The target is a bacterial toxin of the PemK/MazF family, part of a type II toxin-antitoxin system. The site addressed here is built mostly from strands, with a helical segment and loop residues alongside, and the binder is a 121-residue nanobody (VHH).

Target sequence: MRRIVRGEVWIVDLGYQGKIRPCVVISQEPEDIDRDLRTVAPFTTQPRRSRFEVPLDVPALSREKSVVDAQNLMTTTSSKFLRKVGRLSGVQLDEVCAAARAWLEL

Starting nanobody: EVQLVESGGGLVQPGGSLTLSCAASGFTVSNAFMAWYRQAPGKKRELVAGILGNDITFYMDSVKGRFTISRDNAKNSVYLQMNSLRAEDTAVYYCARSSDTFILNIDESHWGQGTLVTVSS

In silico complex, binder last:
């Protein structure tokens, strides 16, 4: 079984509209009774300085400025995860998750 | 002007190997997000593999473990090493450049003319 762990950064196929892009995993791993789903926050090349965007240093993407769009949460199946490319630090993950919680009022 | 020229296609038996080449001009491949696509007769063009500017690679499940994408910055070229070829790999193979650095966004004006790979016993 492919293991996709919270805080990892993956190249994910988000379909025709979402395109193929790096995403950070913010959901926990499902157990056997759960659906085979993961929720991710995608990186964007079109930042608009939203308070729900999180600038990050990710070594796998260090050639380019890296901004996570925590407003644009996407949920998809494990078969859409193409390649693990890195993992956020605990602090970085906390920042992404804080932005997502703020967006969702949780 | 951006140009991409694919080569290296041919006829090969199942289980065989081929190396495709993509020579680029009008831009440098060293920081580009490059991809290989293929189109079998009567089918839509489909993604095969990609390589980000920092040389991170990814592959569709149908080719993972058999194909390897790589780049040679000195030759301004991208390659697709194809091993353990199967009949379903028969297609015209196209090299493409993404318009974004880490989001796969293919500008159709930056495709090559393609190179035919036929896998037949």
């Amino acid at each position: 079984m492919r293991r996709i762990v919270r805080g990892e950064v993956w190249i994910v196929d988000l379909g025709y509209q979402g395109k193929i892009r790096p995403c950070v995993v913010i959901s926990q791993e499902p157990e056997d009774i759960d659906r085979d789903l993961r929720t991710v926050a995608p990186f964007t090349t079109q930042p608009r300085r939203s308070r729900f965007e999180v600038p990050l240093d990710v070594p796998a993407l260090s050639r380019e400025k890296s901004v996570v769009d925590a407003q644009n949460l996407m949920t998809t199946t494990s078969s859409k995860f193409l390649r693990k490319v890195g993992r956020l630090s605990g602090v970085q993950l906390d920042e992404v998750c804080a932005a997502a919680r703020a967006w969702l009022e949780l | 002007e951006v140009q991409l020229v694919e080569s290296g296609g041919g006829l090969v038996q199942p289980g065989g190997s081929l190396t495709l080449s993509c020579a680029a001009s009008g831009f440098t491949v060293s920081n580009a997000f490059m991809a290989w696509y293929r189109q079998a007769p009567g089918k839509k063009r489909e993604l095969v593999a990609g390589i980000l500017g920092n040389d991170i690679t990814f592959y569709m499940d149908s080719v993972k473990g058999r194909f390897t994408i790589s780049r040679d910055n000195a030759k301004n070229s991208v390659y697709l090493q194809m091993n353990s070829l199967r009949a379903e790999d028969t297609a015209v193979y196209y090299c493409a450049r993404s318009s974004d650095t880490f989001i796969l966004n293919i500008d159709e004006s930056h495709w090559g003319q393609g190179t035919l790979v036929t896998v037949s016993s």

Residues are numbered sequentially along each chain, not by an antibody scheme. All structures and outcomes below are computed predictions, and none rests on a binding measurement.

In the starting complex, the binder's CDR2 loop meets target Ile11, Ile20, Ala60, Leu82, Arg83 and Val85. CDR3 lies along the target strand from Lys19 to Pro22 and reaches Thr45 and Leu61, while framework residues approach target Arg2, Ile20 and Leu82. Every edit is made in the binder, and each mutant is built from and compared with the best design so far, called the reference.

## Mutant 1: Asn105Trp

With Asn105Trp in CDR3, predicted affinity decreases. The asparagine rests against target Lys19, and the tryptophan does the same without finding another partner. The indole may add bulk that this position cannot use, although the contacts themselves show no cause for the decline. The edit is dropped.

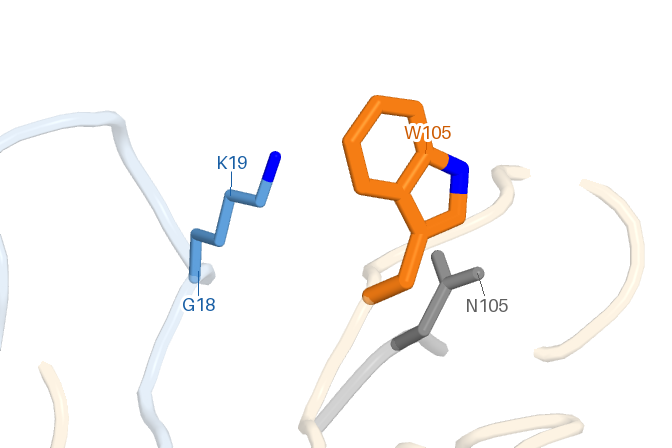
Asn105Trp beside target Gly18 and Lys19, with the old side chain in gray, the new one in orange and target residues in blue. The close-ups each come from a single predicted structure, whose polar contacts are dashed; the text counts only contacts that most of the models share.

## Mutant 2: Ile103Glu

The CDR3 edit Ile103Glu is expected to hurt. Isoleucine lies against target Lys19, Arg21 and Thr45. Glutamate stays against the two basic residues and forms salt bridges with them, but no longer reaches Thr45; elsewhere, binder Leu52 meets target Ile11. The charge pairing apparently fails to repay the lost contact and the cost of stripping water from a carboxylate. Ile103 stays.

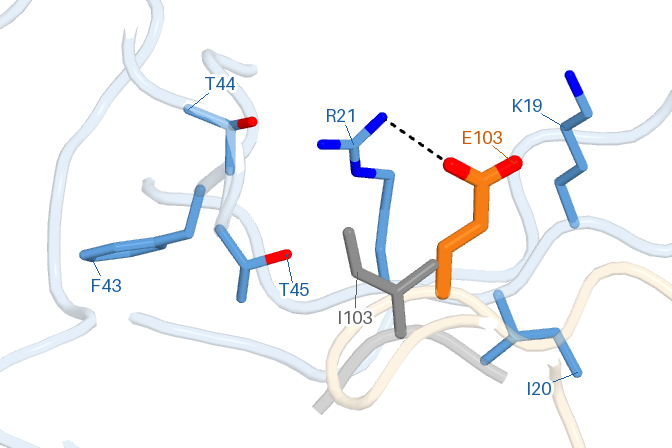
Ile103Glu among target residues including Lys19, Arg21 and Thr45.

## Mutant 3: Ile103Thr

The predicted effect of Ile103Thr is negative. Of the isoleucine's target partners, the smaller, more polar threonine keeps Lys19 and gives up Arg21 and Thr45. Binder Met60 also parts from target Leu82. Reduced packing is the likely cost in this background, and the reference is unchanged.

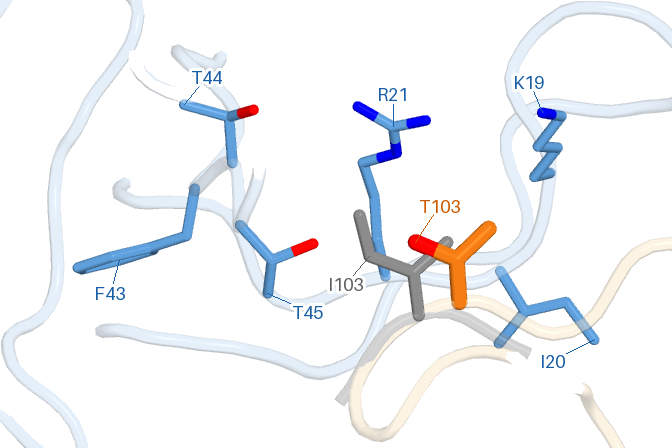
Ile103Thr with the target segments Lys19 to Arg21 and Phe43 to Thr45.

## Mutant 4: Ile56Lys

Ile56Lys, in CDR2, sharply decreases predicted affinity. The isoleucine nestles against target Ala60, Arg83 and Val85, whereas the lysine mutant cannot be placed reliably on the target, so its contacts are unknown. A positive charge is plausibly ill suited to a largely nonpolar patch bordered by an arginine. The edit is discarded.

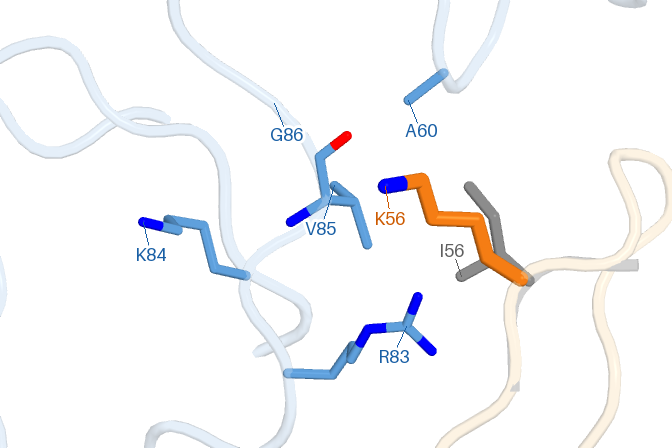
Ile56Lys laid onto the reference pose, near target Ala60, Arg83 and Val85.

## Mutant 5: Thr101Ser

Thr101Ser in CDR3 leaves predicted affinity about the same. Threonine only grazes target Glu64, and serine has no persistent partner. The methyl group that is removed seems to contribute little to the interface, and the reference keeps Thr101.

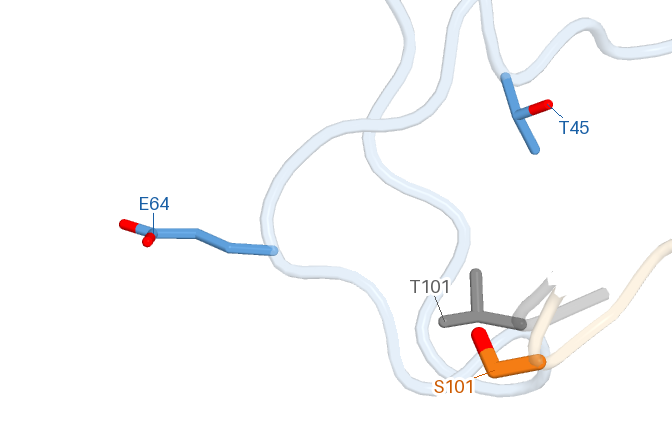
Thr101Ser with target Thr45 and Glu64.

## Mutant 6: Ile56Tyr

Ile56Tyr has a negative predicted effect. Tyrosine remains against target Val85 and hydrogen-bonds to its backbone, but loses the isoleucine's contacts with Ala60 and Arg83. Binder Leu52 gains contact with target Ile11. The new hydrogen bond appears to be a poor exchange for packing across the patch, and the edit is not kept.

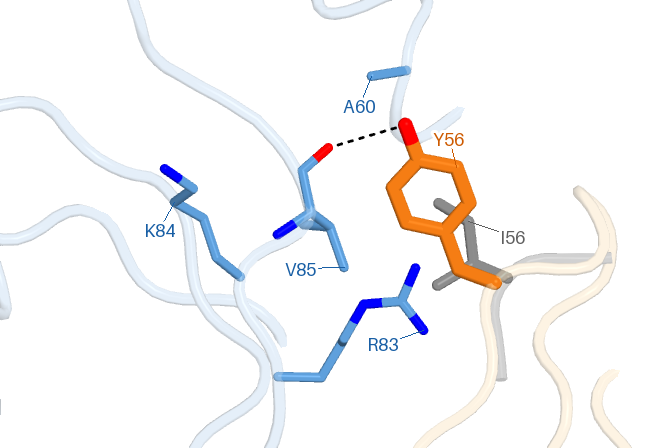
Ile56Tyr beside target Ala60, Arg83, Lys84 and Val85.

## Mutant 7: Asn54Arg

With Asn54Arg in CDR2, predicted affinity increases. The asparagine hydrogen-bonds to the backbone of target Ala60, in the helical segment. Arginine instead bonds to Ala60 backbone to backbone and also packs against it. Binder Leu52 picks up target Ile11, while the salt bridge from binder Asp61 to target Arg2 disappears.

A closer fit to the helix may outweigh both that loss and the new arginine's proximity to the like charge of target Arg63. The edit is carried forward, and this mutant becomes the reference.

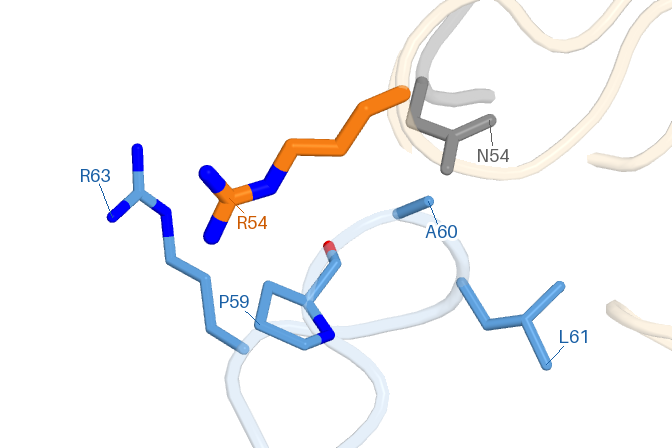
Asn54Arg with target Pro59, Ala60, Leu61 and Arg63.

## Mutant 8: Asp100Phe

Asp100Phe in CDR3 is expected neither to help nor to hurt. Aspartate touches target Thr45 and hydrogen-bonds to it, and phenylalanine keeps only the packing. Elsewhere, binder Asp107 gains packing and a hydrogen bond with target Tyr16, and binder Glu108 forms a salt bridge with target Lys19, but binder Phe58 leaves target Ile20. These changes may offset one another. Asp100 is retained.

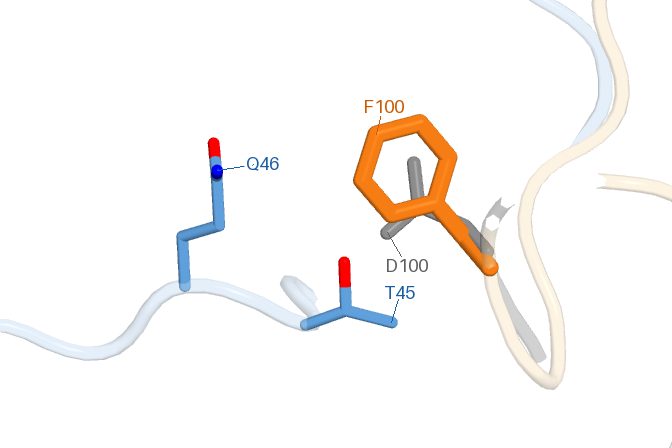
Asp100Phe next to target Thr45 and Gln46.

## Mutant 9: Phe58Tyr

The predicted effect of Phe58Tyr, in CDR2, is strongly negative. Phenylalanine sits on a hydrophobic cluster of target Ile11, Ile20 and Leu82. Tyrosine loses Ile11, and the nanobody shifts on the target. Binder Arg54 gives up its hold on target Ala60, and binder Thr57 loses its side-chain hydrogen bond to target Arg83.

New contacts, from binder Phe33 to target Pro22 and Thr45 and from binder Leu47 to target Ile20, do not compensate. Since the edit adds only a hydroxyl, the cluster probably has little room or tolerance for a polar group. Phe58 stays.

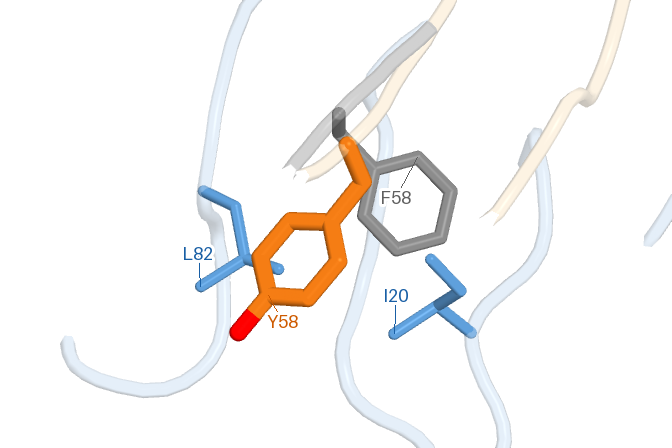
Phe58Tyr near target Ile20 and Leu82, with the reference binder laid onto the mutant's pose.

## Mutant 10: Phe102Ile

The CDR3 edit Phe102Ile is expected to help. Phenylalanine contacts target Pro22, Thr45, Leu61 and Ser62, while isoleucine contacts just Pro22 and Thr45. Nothing new forms, so the contacts do not explain the gain, though a compact branched side chain may fit more comfortably. This mutant becomes the reference, carrying both Arg54 and Ile102.

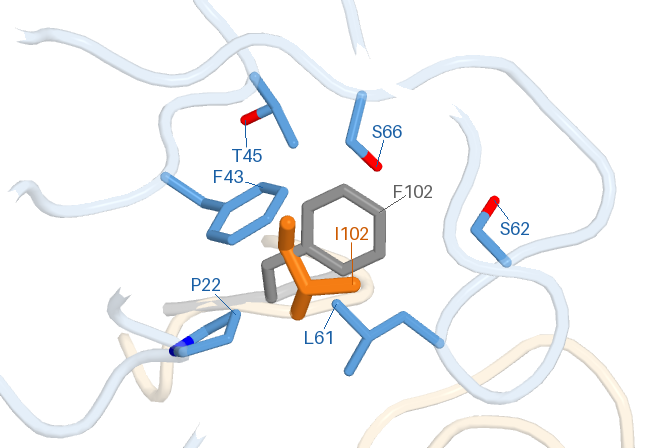
Phe102Ile among target residues including Pro22, Thr45, Leu61 and Ser62.

## Mutant 11: Thr57Phe

Thr57Phe in CDR2 decreases predicted affinity. Threonine hydrogen-bonds to target Arg83 through both backbone and side chain, and phenylalanine preserves only the backbone bond. Binder Arg54 also loses its hydrogen bonds to target Pro59 and Ala60, and binder Leu52 leaves target Ile11. In the framework, Leu47 gains target Ile20 and Leu82, and Asp61 regains its salt bridge to target Arg2. The bulky ring may unsettle CDR2 by more than the framework makes up for. The edit is dropped.

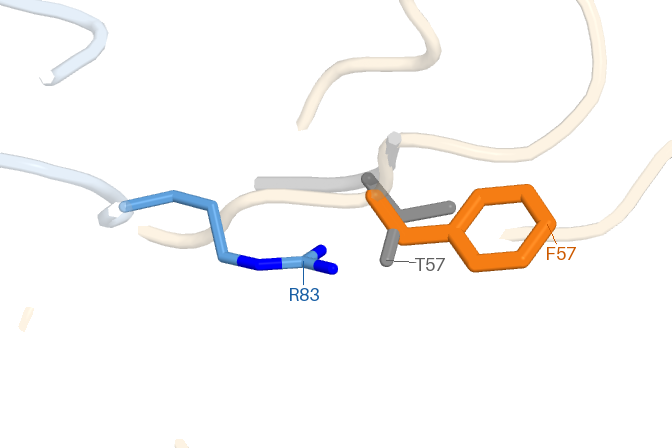
Thr57Phe beside target Arg83.

## Mutant 12: Ile103Thr

Made in the current reference, Ile103Thr has an essentially neutral predicted effect. Both side chains lie against target Lys19 and Arg21. Binder Leu52 moves from target Ile11 to Leu61, binder Leu47 meets target Ile20, and binder Thr101 hydrogen-bonds to target Ser62, while binder Arg54 and Ile56 let go of target Pro59 and Ala60, respectively.

In mutant 3 the same edit costs the contacts with Arg21 and Thr45. Here Ile103 already lacks Thr45 and threonine holds on to Arg21, which may explain the different outcome. The reference is unchanged.

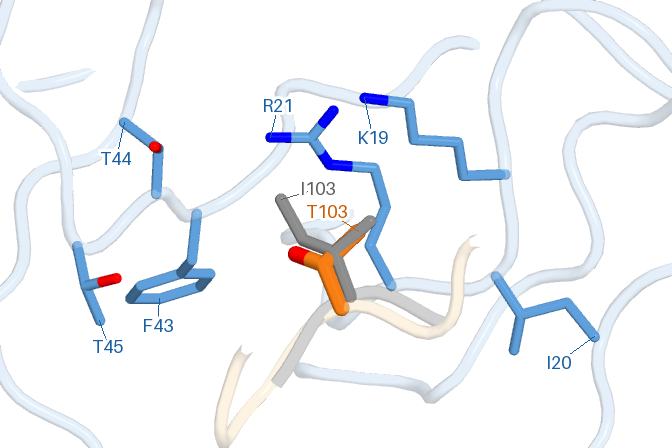
Ile103Thr with nearby target residues, including Lys19, Arg21 and Thr45.

## Mutant 13: Ile103Val

With Ile103Val, predicted affinity holds roughly steady. Valine preserves the packing against target Lys19 and Arg21, so the shorter side chain seems sufficient. Binder Leu52 again trades target Ile11 for Leu61, and binder Thr101 hydrogen-bonds to target Ser62 and Glu64. Against that, binder Arg54 loses its bond to target Pro59 and binder Asp100 its packing with target Thr45. Ile103 remains.

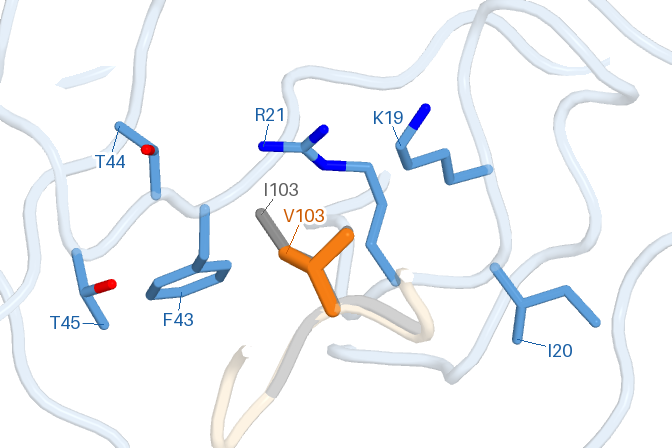
Ile103Val with target Lys19 to Arg21 and Phe43 to Thr45.

## Mutant 14: Phe58Arg

Phe58Arg is expected to hurt severely. The ring that covers target Ile11, Ile20 and Leu82 is removed, and no trustworthy arrangement of the complex emerges. A charged, flexible side chain is presumably a poor substitute on this nonpolar surface. The edit is rejected.

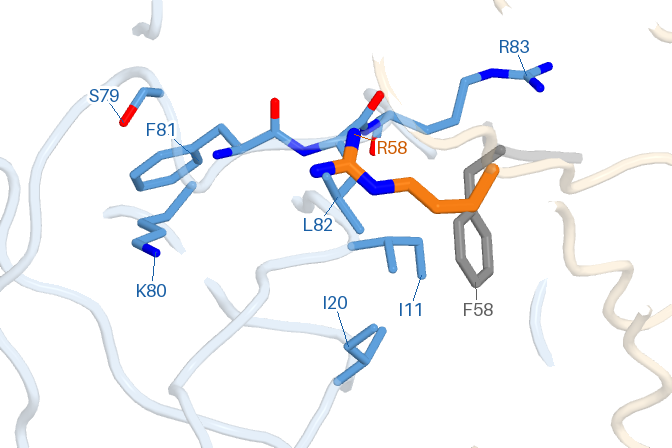
Phe58Arg laid onto the reference pose, among target residues including Ile11, Ile20 and Leu82.

## Mutant 15: Ser99Ala

Ser99Ala in CDR3 makes no appreciable difference to predicted affinity. Neither residue keeps a lasting contact with the target, which probably explains the tolerance. A hydrogen bond appears between binder Asp107 and target Tyr16 without evident benefit, and Ser99 is retained.

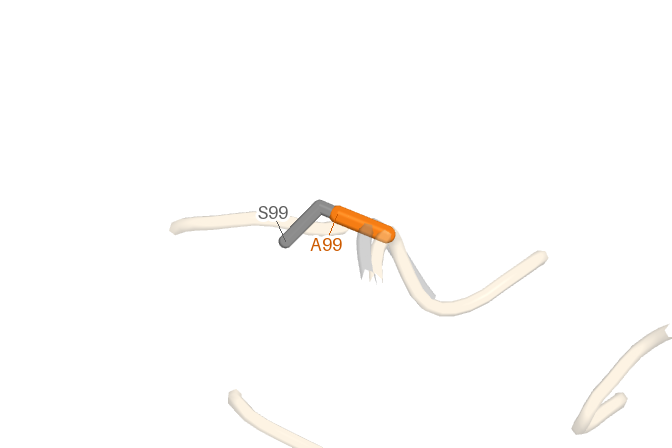
Ser99Ala, with no target residue near enough to be drawn.

## Mutant 16: Ile56Phe

For Ile56Phe, the predicted effect is about neutral. Isoleucine now contacts target Ala60, Leu61 and Val85, and phenylalanine keeps these and adds Arg83. Binder Leu52 gains target Leu61, and binder Thr101 bonds to target Ser62 and Glu64. Meanwhile binder Arg54 loses its bond to target Pro59, and binder Phe58 and Asp100 their packing with target Ile20 and Thr45, respectively.

An aromatic ring can evidently fit, suggesting that tyrosine's difficulty lies in its hydroxyl, although the two edits are made in different references. Ile56 stays.

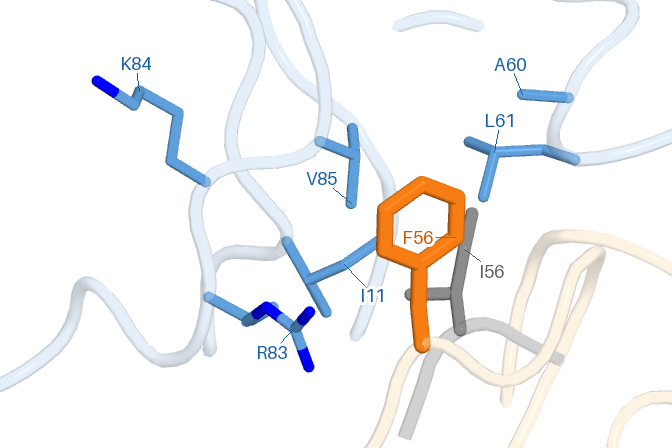
Ile56Phe among target residues including Ala60, Leu61, Arg83 and Val85.

## Mutant 17: Thr57Ser

Thr57Ser leaves predicted affinity essentially unchanged. Serine keeps the backbone hydrogen bond to target Arg83 but not the side-chain one. That bond therefore looks dispensable, and the penalty for phenylalanine here more likely comes from its bulk. The reference keeps Thr57.

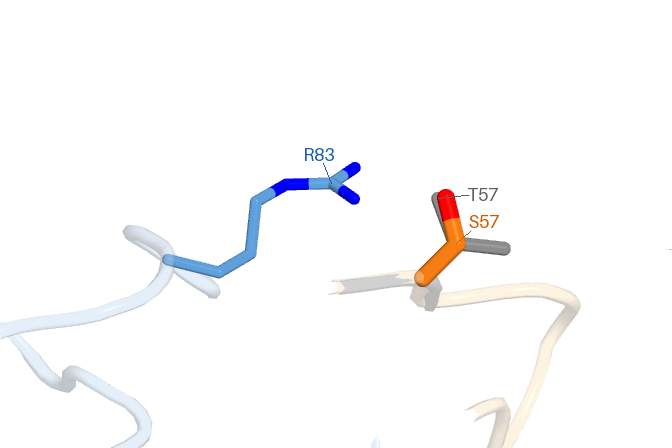
Thr57Ser beside target Arg83.

## Mutant 18: Phe58Glu

With Phe58Glu, predicted affinity decreases steeply. Phenylalanine rests on target Ile11, Ile20 and Leu82, but the glutamate mutant's placement is too uncertain to assign contacts. Together with the arginine result, this suggests that the cluster disfavors charge of either sign. The edit is discarded.

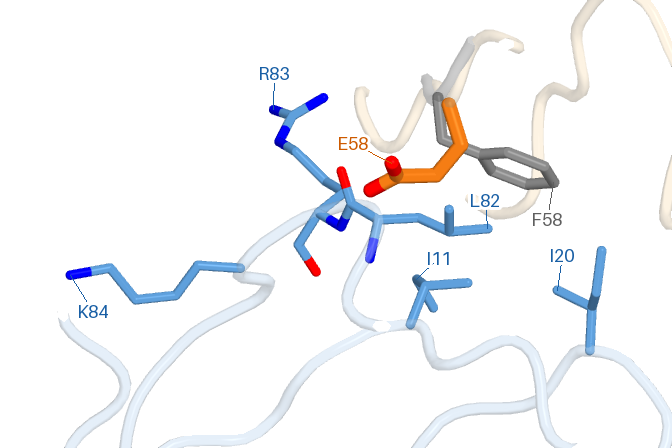
Phe58Glu laid onto the reference pose, near target Ile11, Ile20 and Leu82 to Lys84.

## The resulting design

The best design overall is mutant 10, which combines Asn54Arg and Phe102Ile. Its predicted affinity is far higher than that of the starting nanobody, and its interface is modelled with confidence.

Final sequence: EVQLVESGGGLVQPGGSLTLSCAASGFTVSNAFMAWYRQAPGKKRELVAGILGRDITFYMDSVKGRFTISRDNAKNSVYLQMNSLRAEDTAVYYCARSSDTIILNIDESHWGQGTLVTVSS

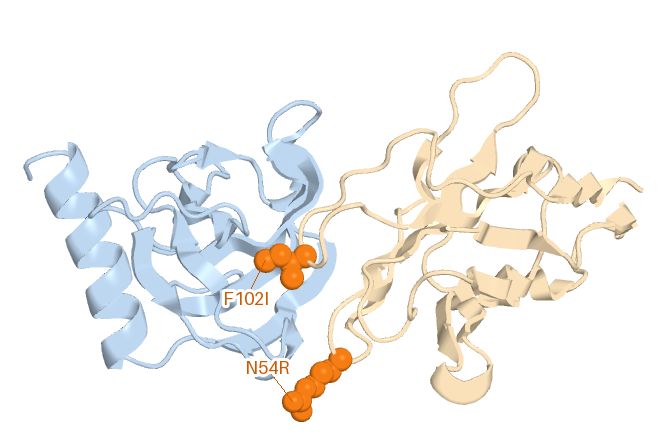
The whole final complex, with the target in pale blue, the binder in pale orange and the side chains changed by Asn54Arg and Phe102Ile as orange spheres.

## What the predictions favor

The predictions favor a binder whose CDR2 presents nonpolar side chains to the target's hydrophobic surface. Binder position 58 is the most demanding of those tested: phenylalanine covers target Ile11, Ile20 and Leu82, and tyrosine, arginine and glutamate all fare far worse. Position 56 takes isoleucine or phenylalanine against target Ala60, Leu61 and Val85. Between them, position 57 bonds through its backbone to target Arg83 and suits a small residue, threonine or serine. At position 54, arginine is preferred to asparagine and engages the target helix at Pro59 and Ala60.

In CDR3, isoleucine is favored over phenylalanine at position 102, against target Pro22 and Thr45. Position 103 calls for an uncharged side chain that packs against target Lys19 and Arg21, as isoleucine, valine and threonine all do in the final background. Binder Leu104 pairs backbone to backbone with target Ile20 in both the starting and final designs, although no edit tests it. Positions 99, 100 and 101 tolerate the edits tried, without gain.

The changes to avoid are charge or an aromatic hydroxyl at binder positions 56 and 58, large rings at 57 and 105, and glutamate at 103. On this surface, a new salt bridge or hydrogen bond is not expected to help when the edited side chain gives up packing to make it.